Side-chain changes in a minibinder against a hydrogenase maturation protease

The target was a hydrogenase maturation protease from Cyanobacteriota.

Target sequence: MNSNISPILQTQNKSFIVIGYGNDLRSDDGIGPRVAAEVEAWRMPNVKSLAVHQLTPEIADTIKDVYGVIFVDACQLPDVQEVQVLTIEPEETGKSMTHNVDPRSLLALSQTLYNSHPHAWCINVPAINFEMGETLSPIAETGVSQALEKINFILRQQTDLHEI

Starting binder sequence: PSEPEKFILKLINSAGIVLGIFGKYVENVVLDNSLSGEEKLEEYRAQKKKSGEVMALTLMKIEENMKKVAAEN

Predicted structure:
């Protein structure tokens, strides 16, 4: 990253956190943590990363004051070969406890307990192998690269829109 | 319902979310054959503390709003 390209990235008040989750001892389920690690290596002052095995309730406190949160997870959907990016909103009130590990539930916690929630995206990365192991499949490796491109696009888009 | 009553209902939902996420975490710990029994206990205790703090905040907010409901009459 060249520090001369965007003065907004050096002085802006917009902060982001990338939360990659999954079990990195289960092959492609390590996609989330791997993306989080790669984002950390960008060393951008306004971007934090968090790699966790699974989402936990205190993450609602972690995200309450950031401008944006980007969740990254492995997705095993039929016929899906490309990274998917979705904007998400807090889960609606009255849902059952069956929504236990949903980023939308964390947004709802943040809104109710702290009276705020960040802008939020989910990035779903194609995955095919969940056996014991630390090696990502070729499809998962491609998905990591695509997820990083999508994250960079989100970061630039949100900075440029604020300038207007 | 009154505004504090409406907020209490949202807080009850929040308590359910906290319990559900915590419960799934503990379920995964219990089923993790790579952990010893002592390691499972340590993982449980650490997450109980963190999730418990979120639940305590939720319950505190419920009580605050119940006091407002009591004052309405």
């Amino acid at each position: 990253m060249n520090s001369n390209i965007s003065p907004i990235l050096q002085t802006q008040n917009k902060s982001f956190i990338v939360i990659g989750y999954g079990n990195d001892l289960r092959s492609d389920d390590g996609i989330g943590p791997r993306v989080a690690a790669e984002v950390e290596a960008w060393r951008m002052p306004n971007v934090k990363s968090l790699a966790v095995h699974q989402l936990t309730p205190e993450i609602a406190d972690t995200i309450k004051d950031v401008y944006g949160v980007i969740f990254v997870d492995a997705c095993q959907l039929p016929d899906v070969q490309e990274v998917q990016v979705l904007t998400i909103e807090p889960e609606e009130t009255g849902k059952s406890m069956t929504h236990n590990v949903d980023p939308r539930s964390l947004l709802a916690l943040s809104q109710t307990l702290y009276n705020s929630h960040p802008h939020a995206w989910c990035i779903n990365v194609p995955a095919i192998n969940f056996e014991m192991g630390e090696t990502l499949s070729p499809i998962a490796e491609t998905g990591v690269s695509q997820a990083l491109e999508k994250i960079n696009f989100i970061l630039r888009q949100q900075t440029d829109l604020h300038e207007i | 319902p009154s505004e504090p009553e409406k907020f209490i209902l949202k807080l009850i939902n929040s308590a359910g979310i906290v319990l559900g996420i915590f419960g799934k975490y503990v379920e995964n710990v219990v089923l993790d054959n790579s952990l010893s029994g002592e390691e499972k206990l340590e993982e449980y205790r650490a997450q109980k503390k963190k999730s418990g703090e979120v639940m305590a905040l939720t319950l505190m907010k419920i009580e605050e709003n119940m006091k407002k409901v009591a004052a309405e009459n």

Every structure described here was computed, and every judgment about binding was drawn from those models, with nothing measured.

The first candidate combined N13Q and I21L in the binder's first helix, and it ranked better than the start. Ile21 had rested against the target's Thr56, Pro57 and Asn100. Leu21 kept Thr56 and Pro57 and reached Leu55, Val101 and Leu106, a more hydrophobic set of partners. Asn13 had leaned on target Thr93, whereas Gln13 only grazed that region. The leucine's nonpolar contacts offered a plausible explanation, though this pair could not separate the changes. Both entered the working design.

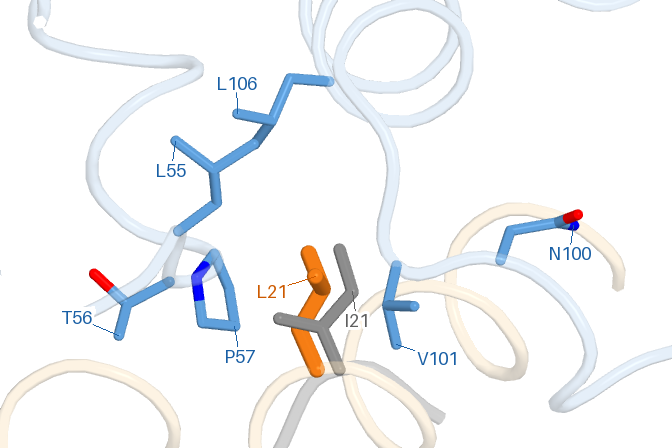
The I21L change, with the old side chain in gray, the new one in orange, and target residues including Leu55, Pro57, Val101 and Leu106 in blue. Each close-up shows one of several predicted models, with close polar atoms joined by dashes; the text counts only contacts that most of the models share.

The next candidate, L21N with V54K, scored far below the working design and was set aside. Binder Leu21 had occupied a largely hydrophobic patch, and Val54, in the second helix, had covered target Pro57 and Glu58. The variant could not be placed reliably, so its contacts were unknown. Burying an amide or a charge was probably costly, but either change could have been responsible.

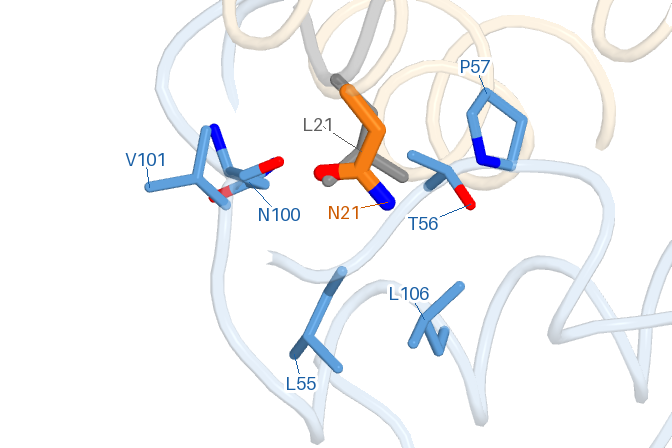
L21N laid onto the earlier design's pose, near target Leu55, Thr56, Pro57 and Leu106.

On its own, S14N was strongly disfavored by the calculation. The binder's small Ser14 had brushed target Leu109, Thr112 and Leu113. Asn14 pressed against Leu109 and Thr112 and formed a hydrogen bond to the latter, while binder Thr58 lost its contact with target Leu113. The larger side chain may have wedged the surfaces apart, at a cost that a new hydrogen bond could not repay. Serine stayed.

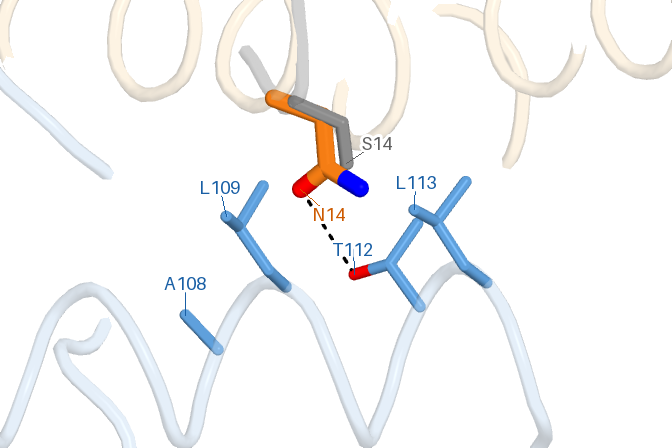
S14N beside target Ala108, Leu109, Thr112 and Leu113.

L21M was predicted to be beneficial and joined the working design. Binder Met21 retained target Thr56, Pro57 and Leu106 but, in this model, lacked the leucine's contacts with Leu55 and Val101. The contacts alone therefore did not explain the gain. Methionine is unbranched and flexible, and it may have fitted the patch with less strain.

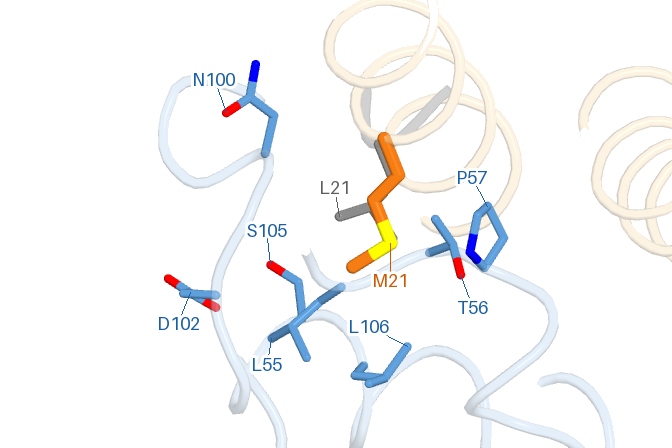
L21M among target residues including Thr56, Pro57, Asp102 and Leu106.

K61F, in the second helix, was predicted to be neutral. Binder Lys61 had lain against target Leu113, and Phe61 did the same. Lysine has a long hydrocarbon stem, which perhaps already supplied what this contact needed. The change was not kept.

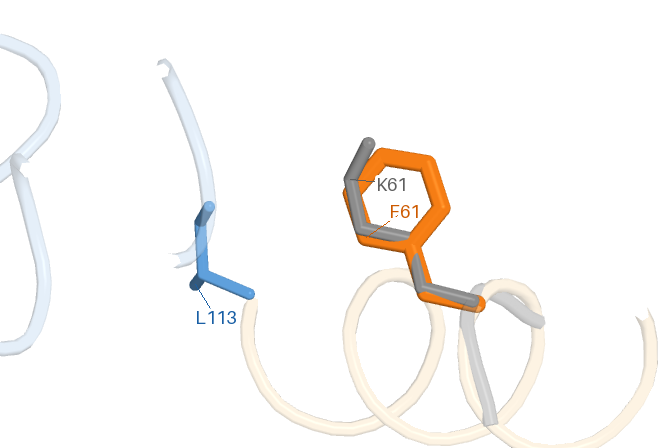
K61F next to target Leu113.

With T58V, the candidate scored above the working design and replaced it. Both side chains met target Leu113. Valine resembles threonine in shape but has a methyl in place of the hydroxyl, which likely suited a leucine neighbor better. The gain came despite the loss of a hydrogen bond from binder Gln13 to the backbone of target Glu92.

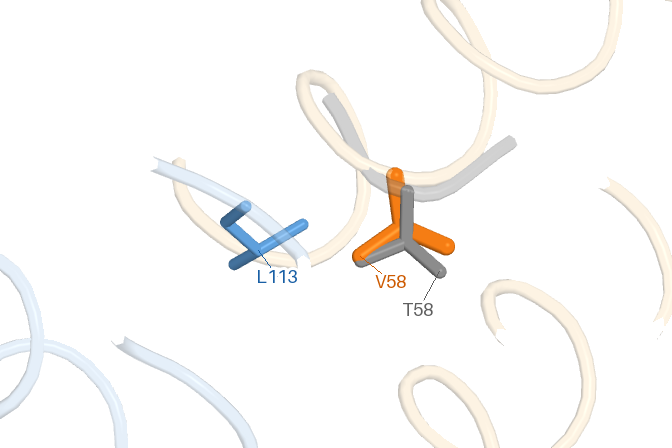
T58V next to target Leu113.

Q13N and S14A together ranked about level with the working design, and neither was adopted. Binder Gln13 had no consistent partner by this stage, while Asn13 settled against target Thr93. Ala14 sat more firmly on target Thr112 than serine had. These closer contacts brought no predicted advantage.

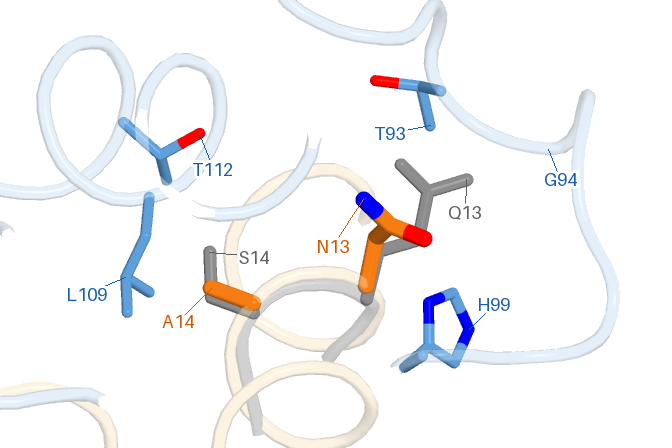
Q13N and S14A with target residues including Thr93, Gly94, Leu109 and Thr112.

Pairing L11G with V18R was predicted to be severely damaging. Binder Leu11 had contacted target Thr112, and Val18 had bridged target Pro57 and Leu109. No trustworthy arrangement of the new complex emerged. Glycine removes a packing side chain and tends to weaken a helix, while arginine brings bulk and charge to a nonpolar site. Either could have accounted for the result, and both were dropped.

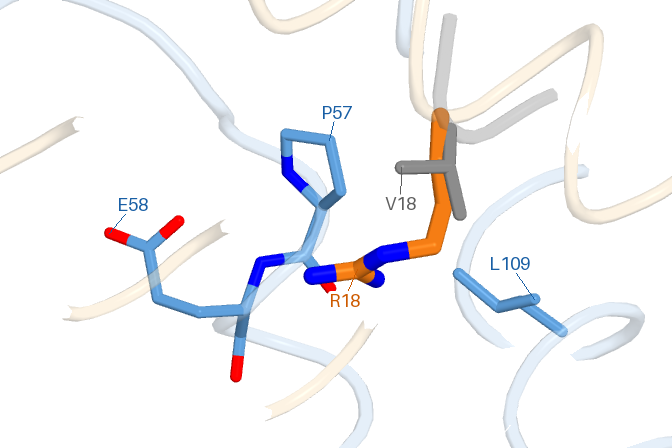
V18R with target Pro57, Glu58 and Leu109.

V54R ranked far worse and was also discarded. Like the valine, binder Arg54 lay against target Pro57 and Glu58. The model even gained a salt bridge from binder Lys50 to target Glu58 and a hydrogen bond from binder Gln13 to the target's Glu92 backbone. These contacts did not account for the decline. A compact nonpolar group probably suited the proline ring better than a long charged one, even with an acid nearby.

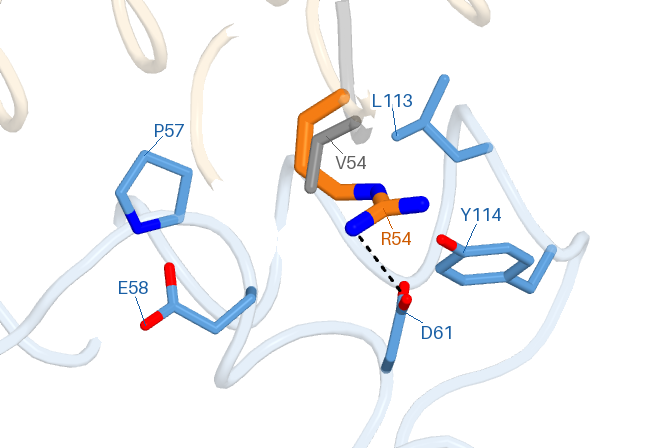
V54R near target Pro57, Glu58, Asp61, Leu113 and Tyr114.

Tested alone, S14A was predicted to be tolerated, without any gain, so serine remained. Both residues only skimmed target Leu109 and Thr112. Elsewhere, binder Gln13 picked up target Gly94 and binder Ile17 lost target Leu109. Set beside the asparagine result, this suggested that small size mattered more at position 14 than the hydroxyl did.

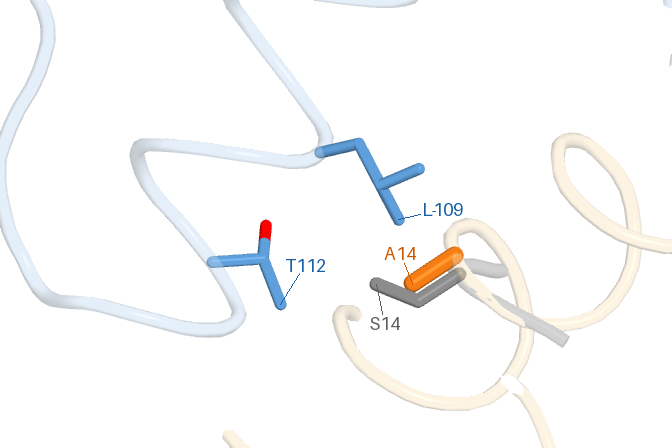
S14A beside target Leu109 and Thr112.

A candidate carrying S34K and Q47H scored below the working design and was not retained. In the binder's loop, Ser34 had lightly touched target Leu25, whereas Lys34 lay against target Met132. In the second helix, His47 preserved the contact with target Thr56 but lost the glutamine's hydrogen bond to Glu58. Binder Met21 also lost target Leu55, which it reached in the current working design. The missing hydrogen bond was a reasonable suspect, but neither change was tested separately.

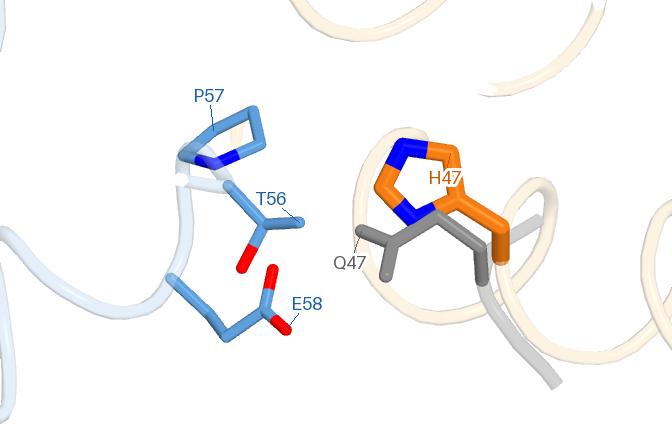
Q47H with target Thr56, Pro57 and Glu58.

The calculation strongly disfavored L11E combined with L57F, and the working design stood. Binder Glu11 kept only a faint contact with target Thr112, and binder Phe7 lost its hold on that residue. Phe57 met target Leu113 and Tyr114 just as Leu57 had, and the bond from binder Gln13 to the target's Glu92 backbone reappeared. Weaker packing around Thr112 may have caused the decline, although crowding by the new ring could not be excluded.

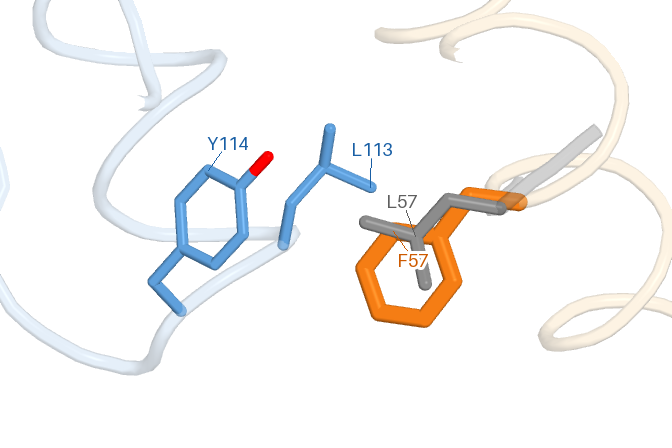
L57F beside target Leu113 and Tyr114.

E43K left the ranking essentially unchanged and was not carried forward. Neither glutamate nor lysine at this second-helix position had a lasting contact with the target, which was presumably why reversing the charge mattered so little.

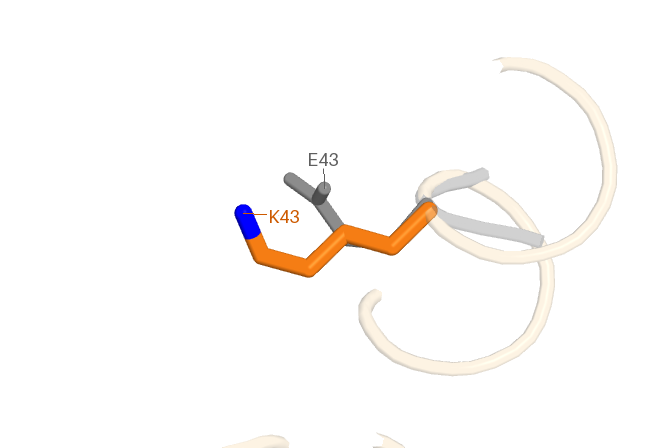
E43K, with no target residue close enough to be drawn.

E63D was likewise predicted to be neutral and was left out. It shortened a binder side chain while preserving its charge, and neither version engaged the target consistently.

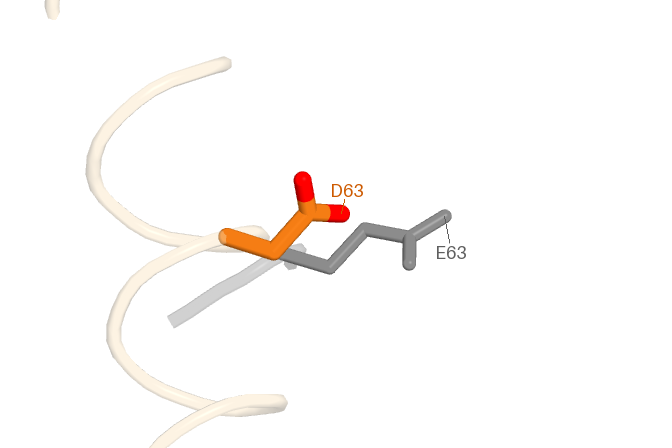
E63D, with no target residue within drawing range.

Q13N by itself scored about the same as the working design, which kept glutamine. Binder Asn13 grazed target Thr93 and Gly94, where Gln13 had no stable contact. Because restoring the starting residue cost nothing apparent, the first candidate's gain more likely came from I21L, though the surrounding sequence had since changed.

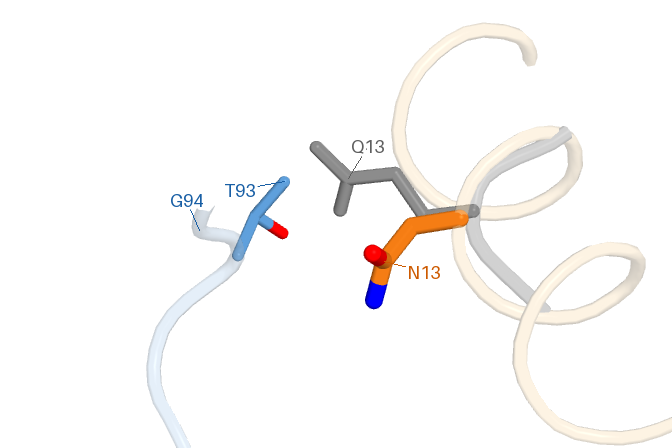
Q13N near target Thr93 and Gly94.

Together, I17F and M21Q were predicted to be highly deleterious and were rejected. Binder Ile17 had rested on target Ser105 and Leu109, while Met21 in the working design spanned target Leu55, Thr56, Pro57, Val101 and Leu106. The variant's position on the target was too uncertain to interpret. Both candidates with a polar amide at position 21 had thus fared badly, consistent with a hydrophobic preference, but each carried a second change that might have done the harm.

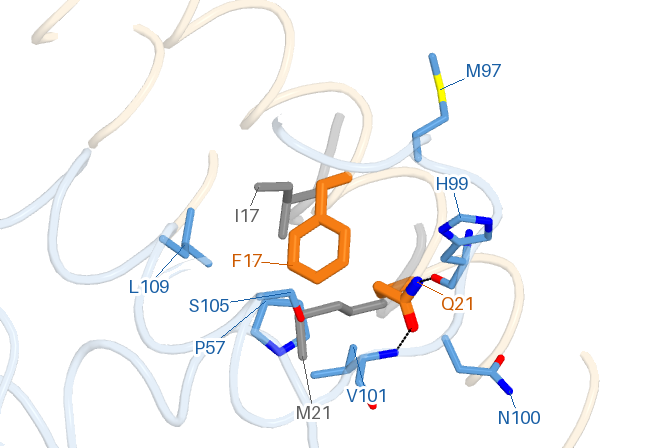
M21Q and I17F with target residues including Pro57, Val101, Ser105 and Leu109.

L11N ranked worse, so leucine was kept. Binder Asn11 made only glancing contact with target Thr112 and Leu113, replacing the leucine's firmer packing on Thr112. Binder Ile17 also lost target Leu109, while Gln13 regained its bond to the target's Glu92 backbone. This single change supported the inference that position 11 needed a sizeable nonpolar side chain, in keeping with the glycine and glutamate candidates.

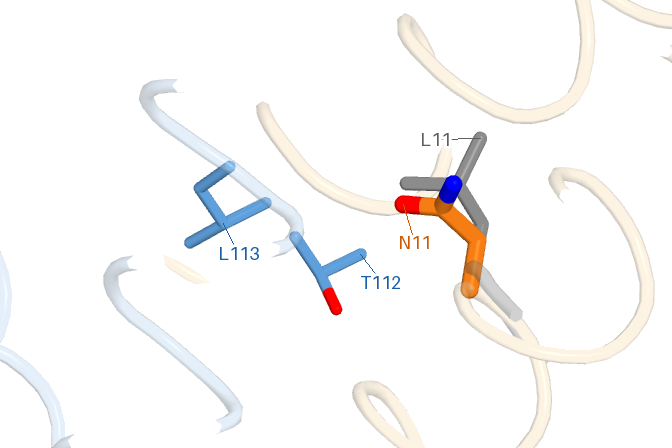
L11N beside target Thr112 and Leu113.

F7M with L41K was predicted to be advantageous, and both changes entered the working design. Binder Met7 touched target Thr112 more lightly than Phe7 had, and position 41 had no regular target partner before or after. The new contacts arose elsewhere: binder Met21 reached target Asp102, and binder Lys24 formed a salt bridge with the same residue. The binder may have settled a little differently, but neither change could be credited alone.

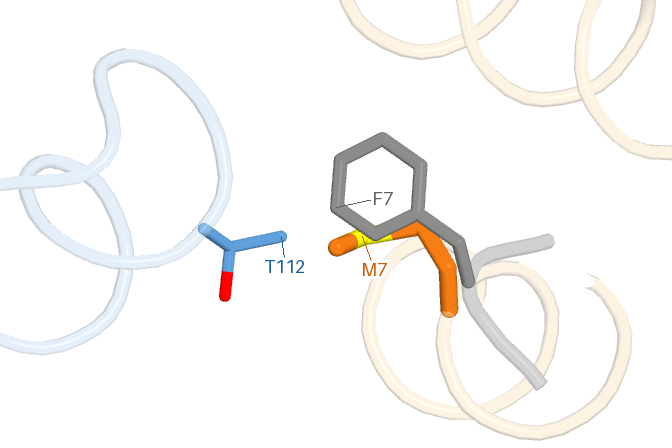
F7M next to target Thr112.

That candidate was the best overall. It differed from the start by F7M, N13Q, I21M, L41K and T58V, ranked far better, and had a confidently predicted interface.

Final binder sequence: PSEPEKMILKLIQSAGIVLGMFGKYVENVVLDNSLSGEEKKEEYRAQKKKSGEVMALVLMKIEENMKKVAAEN

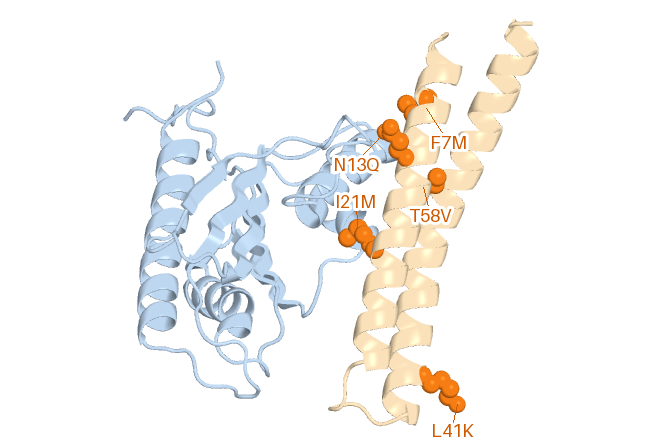
The whole final complex, with the target in pale blue, the binder in pale orange, and side chains that differ from the start as orange spheres.

Overall, the predictions favored two binder helices presenting nonpolar side chains to the target's Leu55 to Pro57 stretch and to its helical surface from Ser105 to Tyr114. On the first helix, that meant leucine at 11, isoleucine at 17, valine at 18 and preferably methionine at 21, with a small serine or alanine at 14. On the second, it meant compact valines at 54 and 58 and leucine at 57, while lysine and phenylalanine served about equally at 61.

Polar contacts bordered this core in the best model, joining binder Lys24 to target Asp102, binder Asn28 to target Gln54, and binder Gln47 to target Glu58. Binder Tyr25 and Lys50 added packing nearby, although none of these residues was tested alone. The changes tried at binder positions 13, 43 and 63 made little difference in isolation. The predictions argued against asparagine at 11 or 14, a long charged residue at 54 and, less certainly, polar or charged residues at 18 and 21. They favored preserving the fit of the hydrophobic core over adding hydrogen bonds or salt bridges at its expense.